The target is the Wzt C-terminal domain-containing protein from an unclassified member of Candidatus Omnitrophota, or possibly one domain of it: MNQPVPKANAMLVCDYVITEHGTKKKSLIGIFENIGTESFPFIHSALSVYIKLTDAMGSFKFRLELIHLSTQKLAGQGEIPSLVTLPSPLLSHELVFNLRGLRFSDPGDYEFRIYANDRIFGQKKFVVGLIRPENR

The starting design is a 68-residue minibinder: GVYDYVAINDDDFDIDGATIEITVIDDDEDDDYVTYRVTVTDANGNTRTYTVRADKDEDEINIAVFKV

Predicted structure:
């Protein structure tokens, strides 16, 4: 019998995530909807994808995809290397993906998509675009 | 959990069949961080090497490749 698909209670992109020692509380630093760059292609040094989920019990293969929406091109993907076992549907769980060195070749709308056992359960859009370097 | 990824751009690297080697290269002077060297080698012998600083207290550290 297939496990139910988790529910994404939150999905956000940010500059980085801090985990407080002892309490395990997380602080999301620099939540954004846009990345600005002076040229394409460019390498974005780091970002994090934060996901809070519930309604899940069992073992899941989690996969994160990045899609360039205007072309529908798969711009990147990664899996958590092993199955993640979630013990109770009543508990919340957090997934943090720290991504280093992402290359963006094109401007436009992008979307992170999160999958559990190949079934999508969350997405988050953001925009990558040119910025003006002048301060006037 | 917290999962650390290095991005590898496909235009100069064949990720299919690539191997990943992870080596601890330093215990960070920070209270809870370890520094890893991540070496990814494709079937053609091309390599990519990254440094990942990961939090020891978060959970078990997971380092993988984000295929671009």

The site lies along the edges of the target's β-strands. The binder's first strand pairs, backbone to backbone, with the target strand running from Glu94 to Arg100, while its fifth strand pairs with target Gln77. Binder Tyr3, Tyr5 and Phe66 meet a largely nonpolar surface that includes target Leu64, Ile80, Phe97, Leu99 and Leu102. Binder loops reach target Thr19, His21, Lys24 and Arg103.

All structures and binding effects here are computed, and none has been measured. Each mutant is built on and compared with the reference, the best design so far.

## Asn9→Ile/Asp16→Asn

With Asn9→Ile/Asp16→Asn, predicted binding is reduced. Binder Asn9 sits in a loop against target Arg103, whereas Asp16, also in a loop, has no lasting contact. The mutant cannot be placed reliably on the target, so its new contacts are unknown. A nonpolar isoleucine may be a poorer neighbour for the charged arginine.

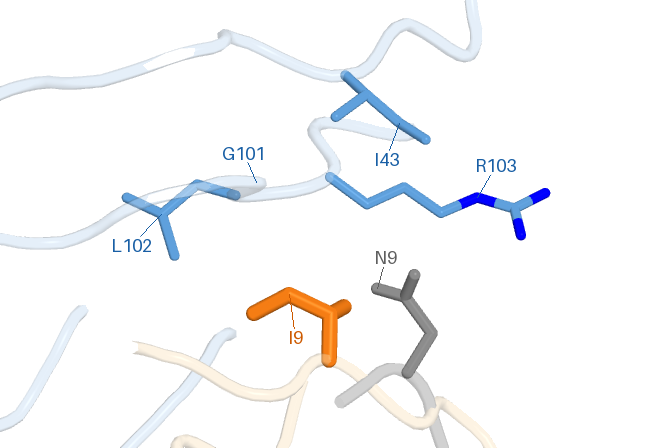
Asn9→Ile near target Gly101, Leu102 and Arg103, with the old side chain in gray, the new one in orange and target residues in blue. Each close-up shows one of several predicted models, with close polar atoms joined by dashes; the text goes by what most predictions agree on, which may be fewer bonds.

## Tyr5→Val/Asn9→Ile/Arg53→Lys

Tyr5→Val/Asn9→Ile/Arg53→Lys is predicted to weaken binding, and leaves the binder's position uncertain. In the reference, binder Tyr5 lies against target Gly78, Glu79, Phe97 and Leu99 and hydrogen-bonds to the backbone of Glu79 and Ile80. Valine is probably too short to span that surface. However, binder Asn9 changes again, as does fourth-strand Arg53, which only grazes target Arg100, so the loss cannot be assigned to position 5.

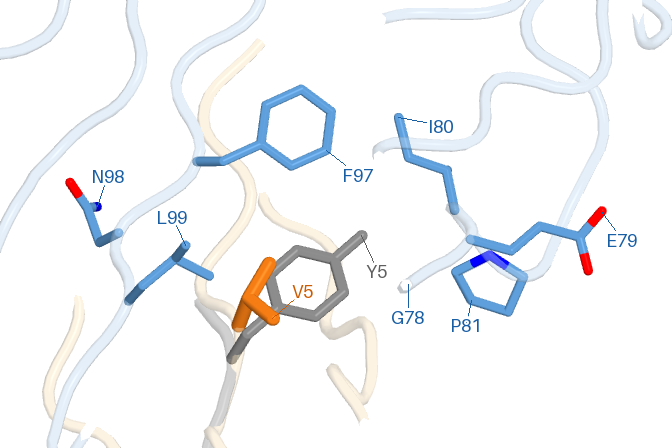
Tyr5→Val with target Glu79, Ile80, Phe97 and Leu99.

## Asp4→Phe/Asn9→Glu

Asp4→Phe/Asn9→Glu makes the modelled interaction much weaker, with no dependable bound structure. Binder Asp4 forms a hydrogen bond with target Asn98 and a salt bridge with Arg100, and phenylalanine can supply neither. Glutamate at binder position 9 could in principle pair with target Arg103, but it does not rescue this combination.

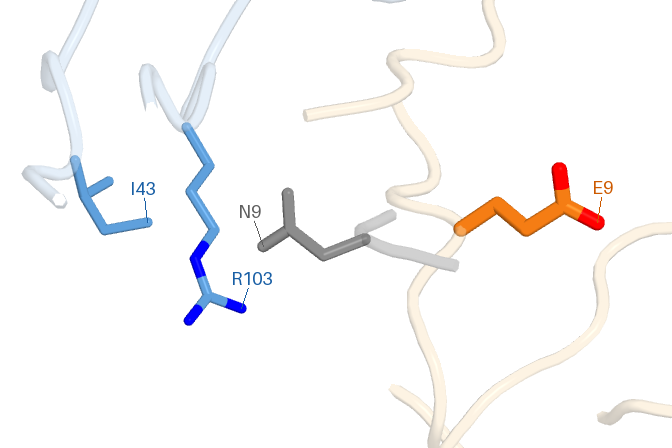
Asn9→Glu, overlaid on the reference pose, with target Ile43 and Arg103.

## Tyr3→Ala/Glu58→Leu

After Tyr3→Ala/Glu58→Leu, predicted affinity falls sharply. Binder Tyr3 rests on target Ile80, and the binder's loop residue Glu58 touches target Thr19. The model finds no convincing arrangement for the mutant. Alanine can still pair through its backbone, so likelier costs are the missing ring, the lost loop charge, or both.

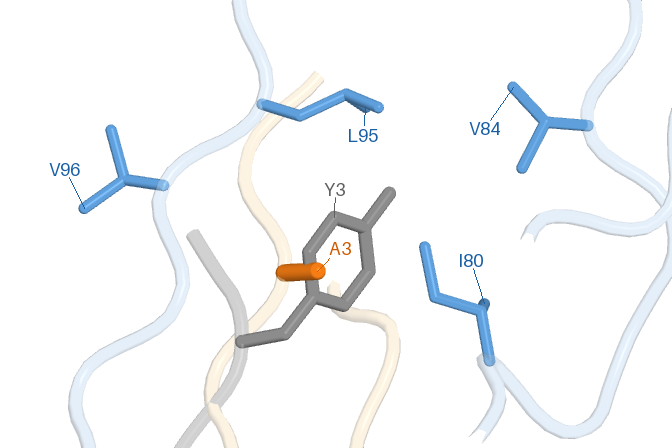
Tyr3→Ala with target Ile80, Val84, Leu95 and Val96.

## Glu58→Trp/Phe66→Tyr

The Glu58→Trp/Phe66→Tyr mutant is far less likely to bind, by the model, and its contacts are unresolved. Binder Phe66 lies across target Gly76 to Gly78 and against Leu64, Leu99 and Leu102. Tyrosine adds a hydroxyl that may struggle to find a partner among those leucines. A bulky tryptophan beside target Thr19 could also contribute.

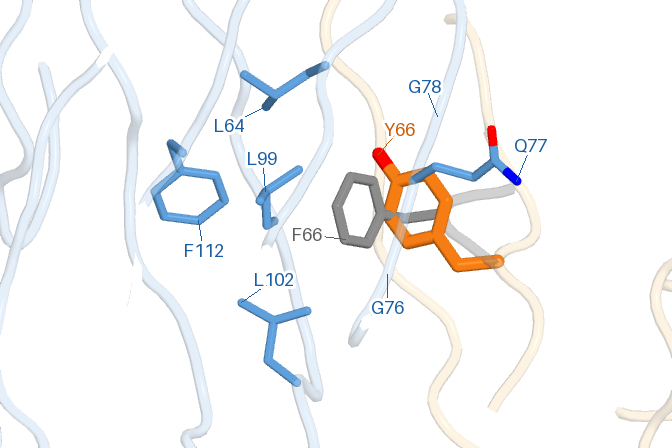
Phe66→Tyr, overlaid on the reference pose, with target Leu64, Leu99, Leu102 and Phe112.

## Phe66→Gln/Lys67→Gln

With Phe66→Gln/Lys67→Gln, predicted binding is greatly reduced and no clear complex emerges. Binder Lys67 holds target Gln77 through its backbone, which glutamine could do too. Suspicion therefore falls more on position 66, where a polar amide replaces the ring facing the target's leucines.

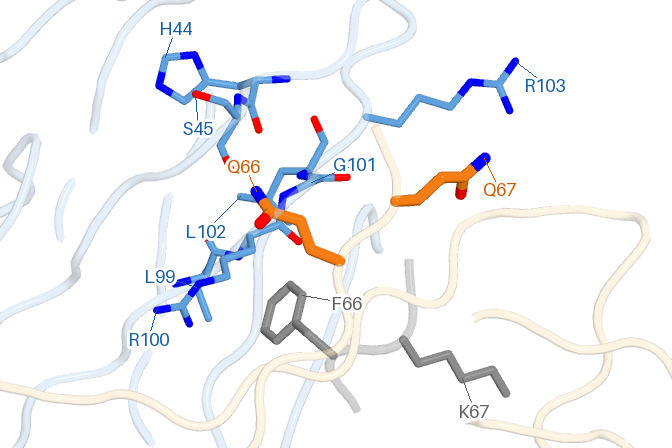
Phe66→Gln/Lys67→Gln, overlaid on the reference pose, with target His44, Ser45 and Leu99 through Arg103.

## Gly1→Met/Tyr5→Ile/Asn9→Lys

Gly1→Met/Tyr5→Ile/Asn9→Lys is predicted to weaken binding severely. Binder Gly1 pairs with the backbone of target Glu94 and Val96, and methionine adds bulk there. Isoleucine lacks the flat ring of binder Tyr5, and lysine brings a like charge toward target Arg103. Any of these might hurt, and there is no trustworthy mutant structure to help separate them.

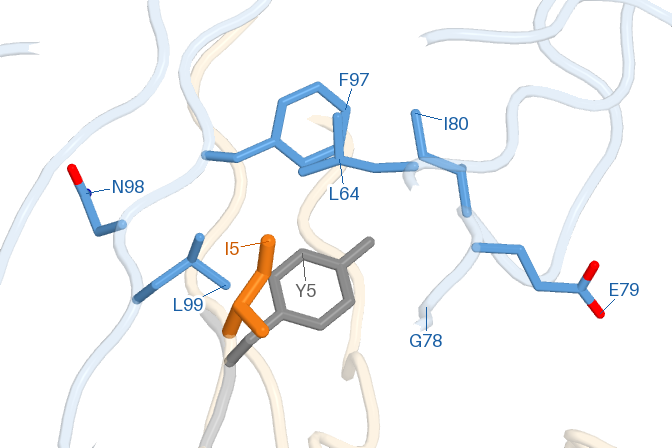
Tyr5→Ile with target Gly78, Ile80, Phe97 and Leu99.

## Phe66→Tyr/Val68→Ile

For Phe66→Tyr/Val68→Ile, the modelled interaction gets much weaker, and the binder has no settled placement. Its terminal Val68 only brushes target Ala75, Gly76, Leu102 and Arg103, and isoleucine is a modest change. Both mutants carrying Tyr66 fare very poorly, which suggests the hydroxyl is unwelcome, although neither tests it alone.

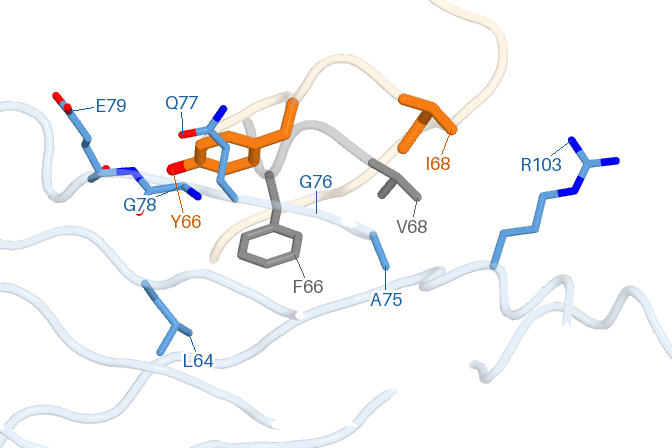
Phe66→Tyr/Val68→Ile, overlaid on the reference pose, with target Leu64, Ala75 through Glu79, and Arg103.

## Gly1→Trp/Lys67→Ile

Gly1→Trp/Lys67→Ile lowers predicted affinity. Both original residues bind through their backbones, Gly1 to target Glu94 and Val96, and Lys67 to target Gln77. Bulky nonpolar side chains might disturb this pairing, but the mutant's geometry is too uncertain to say.

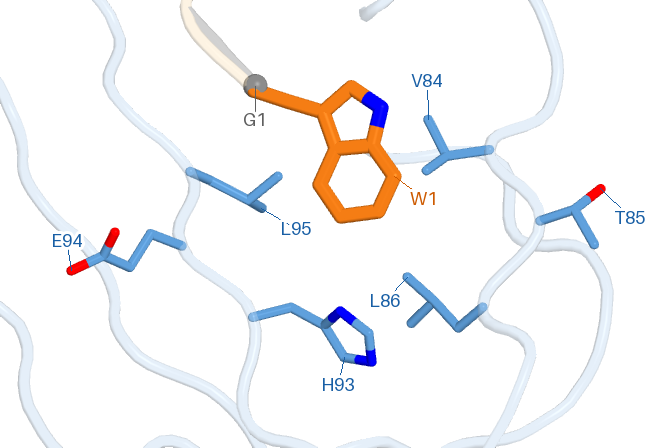
Gly1→Trp with target Val84, Leu86, His93 and Glu94.

## Ala7→Val/Ala64→Gly

With Ala7→Val/Ala64→Gly, predicted binding is improved, and this mutant becomes the reference. On the binder's first strand, Ala7 touches target Gly101 and Leu102, and valine extends that contact to Leu99 and Arg100. Binder positions 5 and 7 lose their backbone hydrogen bonds to target Arg100, so fuller nonpolar packing may outweigh some strand pairing.

On the fifth strand, binder position 64 only skims target Glu79 and Pro81, before and after. Valine is the more visible explanation, but glycine may share the credit.

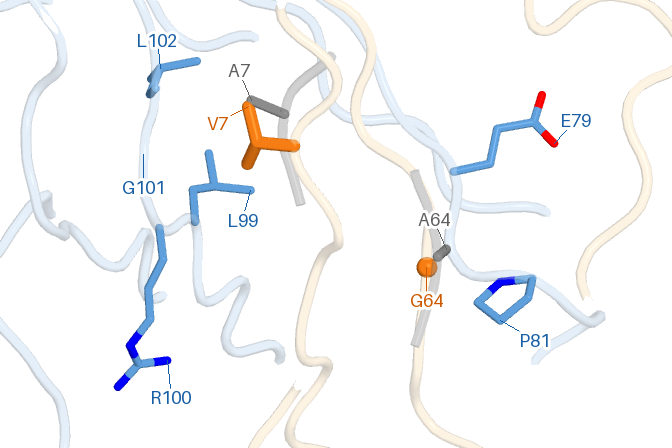
Ala7→Val/Ala64→Gly with target Glu79, Pro81 and Leu99 through Leu102.

## Val2→Lys/Tyr5→Asn/Val7→Phe

Val2→Lys/Tyr5→Asn/Val7→Phe leaves the design far less likely to bind, by the model, with no well-defined complex. Binder Val2 normally meets target Val96, Tyr5 meets target Phe97 and Leu99, and Val7 meets target Leu99 and Leu102. The first two become charged or polar, while the third grows considerably. Lost nonpolar contact and crowding are both plausible causes.

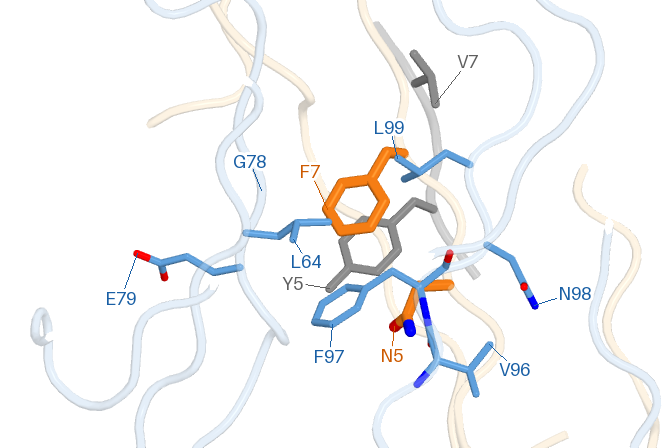
Tyr5→Asn/Val7→Phe, overlaid on the reference pose, with target Leu64, Gly78, Glu79 and Val96 through Leu99.

## Tyr3→Leu/Asp4→Leu

Under Tyr3→Leu/Asp4→Leu, predicted affinity falls. Binder Leu3 keeps the strand pairing and the contact with target Ile80, and also reaches Phe97. Binder Leu4 touches target Asn98 but loses aspartate's hydrogen bond to it.

Other contacts shift too. Binder Val2 leaves target Val96, binder Phe66 leaves target Gly78, and binder Tyr5 trades a hydrogen bond to target Ile80 for one to Gly78. Binder Glu58 gains contact with target Thr19, but the gains apparently do not cover the losses.

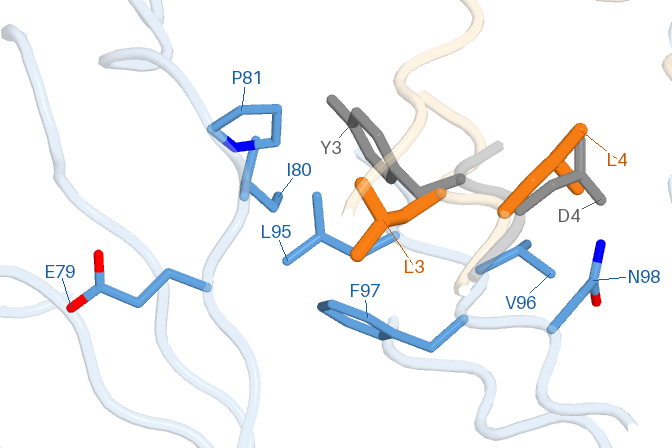
Tyr3→Leu/Asp4→Leu with target Ile80, Val96, Phe97 and Asn98.

## Tyr5→Phe/Asn44→Asp

Tyr5→Phe/Asn44→Asp leaves predicted binding essentially unchanged, so the reference stays. Without the hydroxyl, binder position 5 loses its hydrogen bonds to the backbone of target Glu79 and Ile80, while its ring gains contact with Gly78 and Ile80. These effects may roughly cancel. Binder loop position 44 has no stable contact in either form, and binder Asp57 no longer rests against target His21.

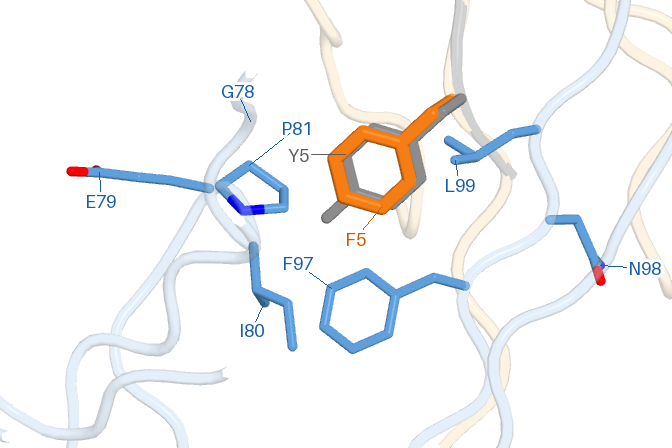
Tyr5→Phe with target Gly78, Glu79, Ile80, Phe97 and Leu99.

## Val2→Phe/Asp57→Ser/Lys67→Met

With Val2→Phe/Asp57→Ser/Lys67→Met, the modelled interaction gets far weaker. Binder Phe2 still touches target Val96 and adds Asn98, and binder Met67 keeps the backbone link to target Gln77. The clearest loss is in a binder loop: Asp57 leans on and hydrogen-bonds to target His21, whereas Ser57 has only a backbone hydrogen bond to target Lys24. That may matter, though the contacts do not fully explain so large a drop.

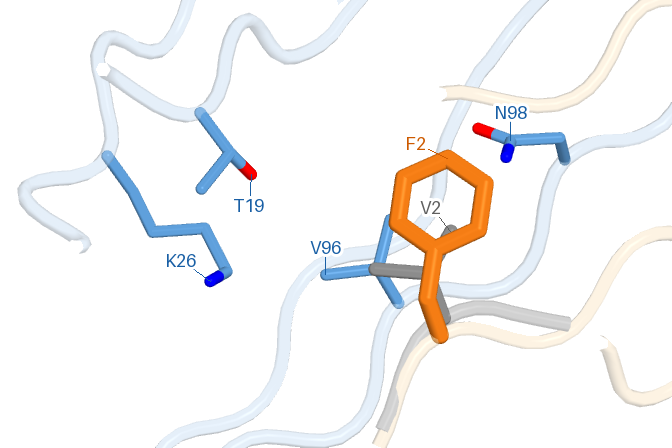
Val2→Phe with target Thr19, Lys26, Val96 and Asn98.

## Tyr5→Phe/Thr39→Val/Asp42→Asn

Tyr5→Phe/Thr39→Val/Asp42→Asn is predicted to strengthen binding, and all three mutations join the reference. Binder Phe5 again lies against target Gly78, Glu79, Ile80, Phe97 and Leu99 and keeps its backbone pairing with Asn98.

Positions 39 and 42, on the binder's third strand, make no persistent target contact before or after. Since Phe5 brings no gain alongside Asp44, these two may help indirectly, perhaps through the binder's own fold, as valine suits β-strands. The contacts alone do not account for the difference.

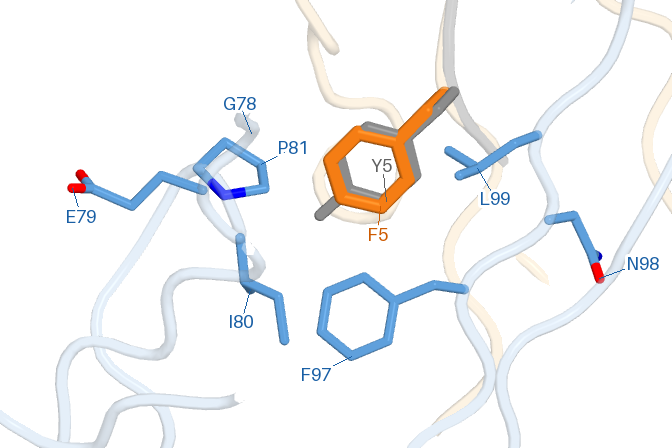
Tyr5→Phe with target Gly78 through Pro81 and Phe97 through Leu99.

## Asp31→Ser/Asn62→Pro

After Asp31→Ser/Asn62→Pro, predicted affinity rises, and both loop mutations are kept. Binder Asn62 has no regular partner on the target, but Pro62 settles against target Pro81. Proline offers a small nonpolar surface and may also stiffen the loop. Elsewhere, binder Glu58 gains contact with target Thr19 and a salt bridge to Lys24. Binder position 31 stays out of steady contact, though an indirect contribution is possible.

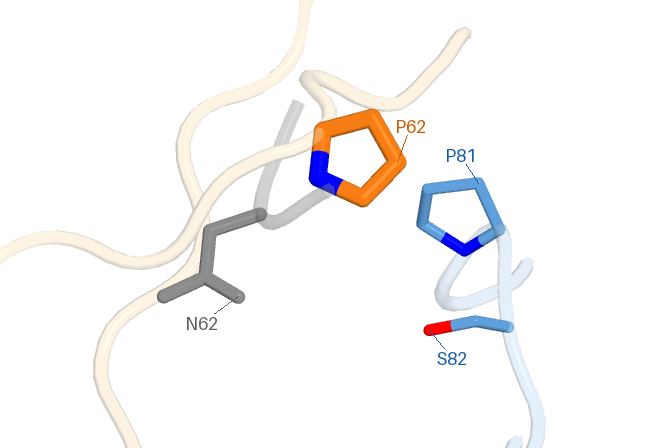
Asn62→Pro with target Pro81 and Ser82.

## What this target wants

The best design overall carries Tyr5→Phe/Ala7→Val/Asp31→Ser/Thr39→Val/Asp42→Asn/Asn62→Pro/Ala64→Gly. Its predicted binding is much improved over the start, and its interface is modelled with confidence.

Its sequence is: GVYDFVVINDDDFDIDGATIEITVIDDDEDSDYVTYRVVVTNANGNTRTYTVRADKDEDEIPIGVFKV

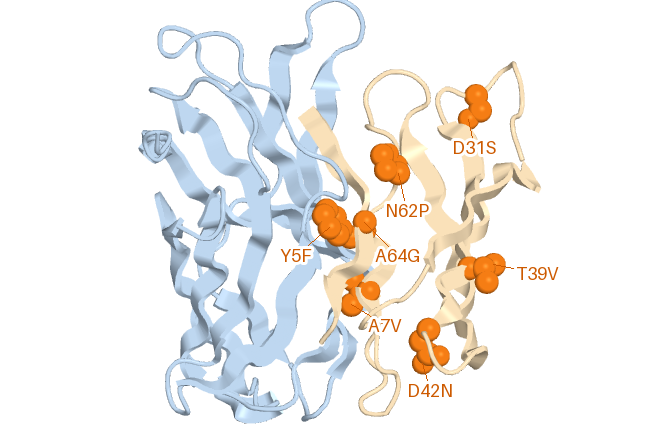
The whole final complex, with the target in pale blue, the binder in pale orange and side chains that differ from the start as orange spheres.

The predictions favor a binder that pairs its backbone with the target's strands, using positions 1, 3 and 5 for target Glu94, Val96 and Asn98, and position 67 for target Gln77. Closely fitting side chains then cover the nonpolar surface. On the binder, these are aromatic rings at 3 and 5, phenylalanine at 66, compact valines at 2 and 7, and proline at 62. The hydroxyl at position 5 appears dispensable.

Around that core, the model favors polar partners: binder Asp4 for target Asn98, binder Asn9 and Asp11 for target Arg103, and an acidic binder loop at 57 and 58 for target His21 and Lys24.

The predictions argue against removing the rings at binder positions 3 and 5, adding polarity at 66, putting bulk at 1, or making positions 4, 9 and 58 nonpolar. Because every mutant changes several residues, each of these preferences is an inference from combinations.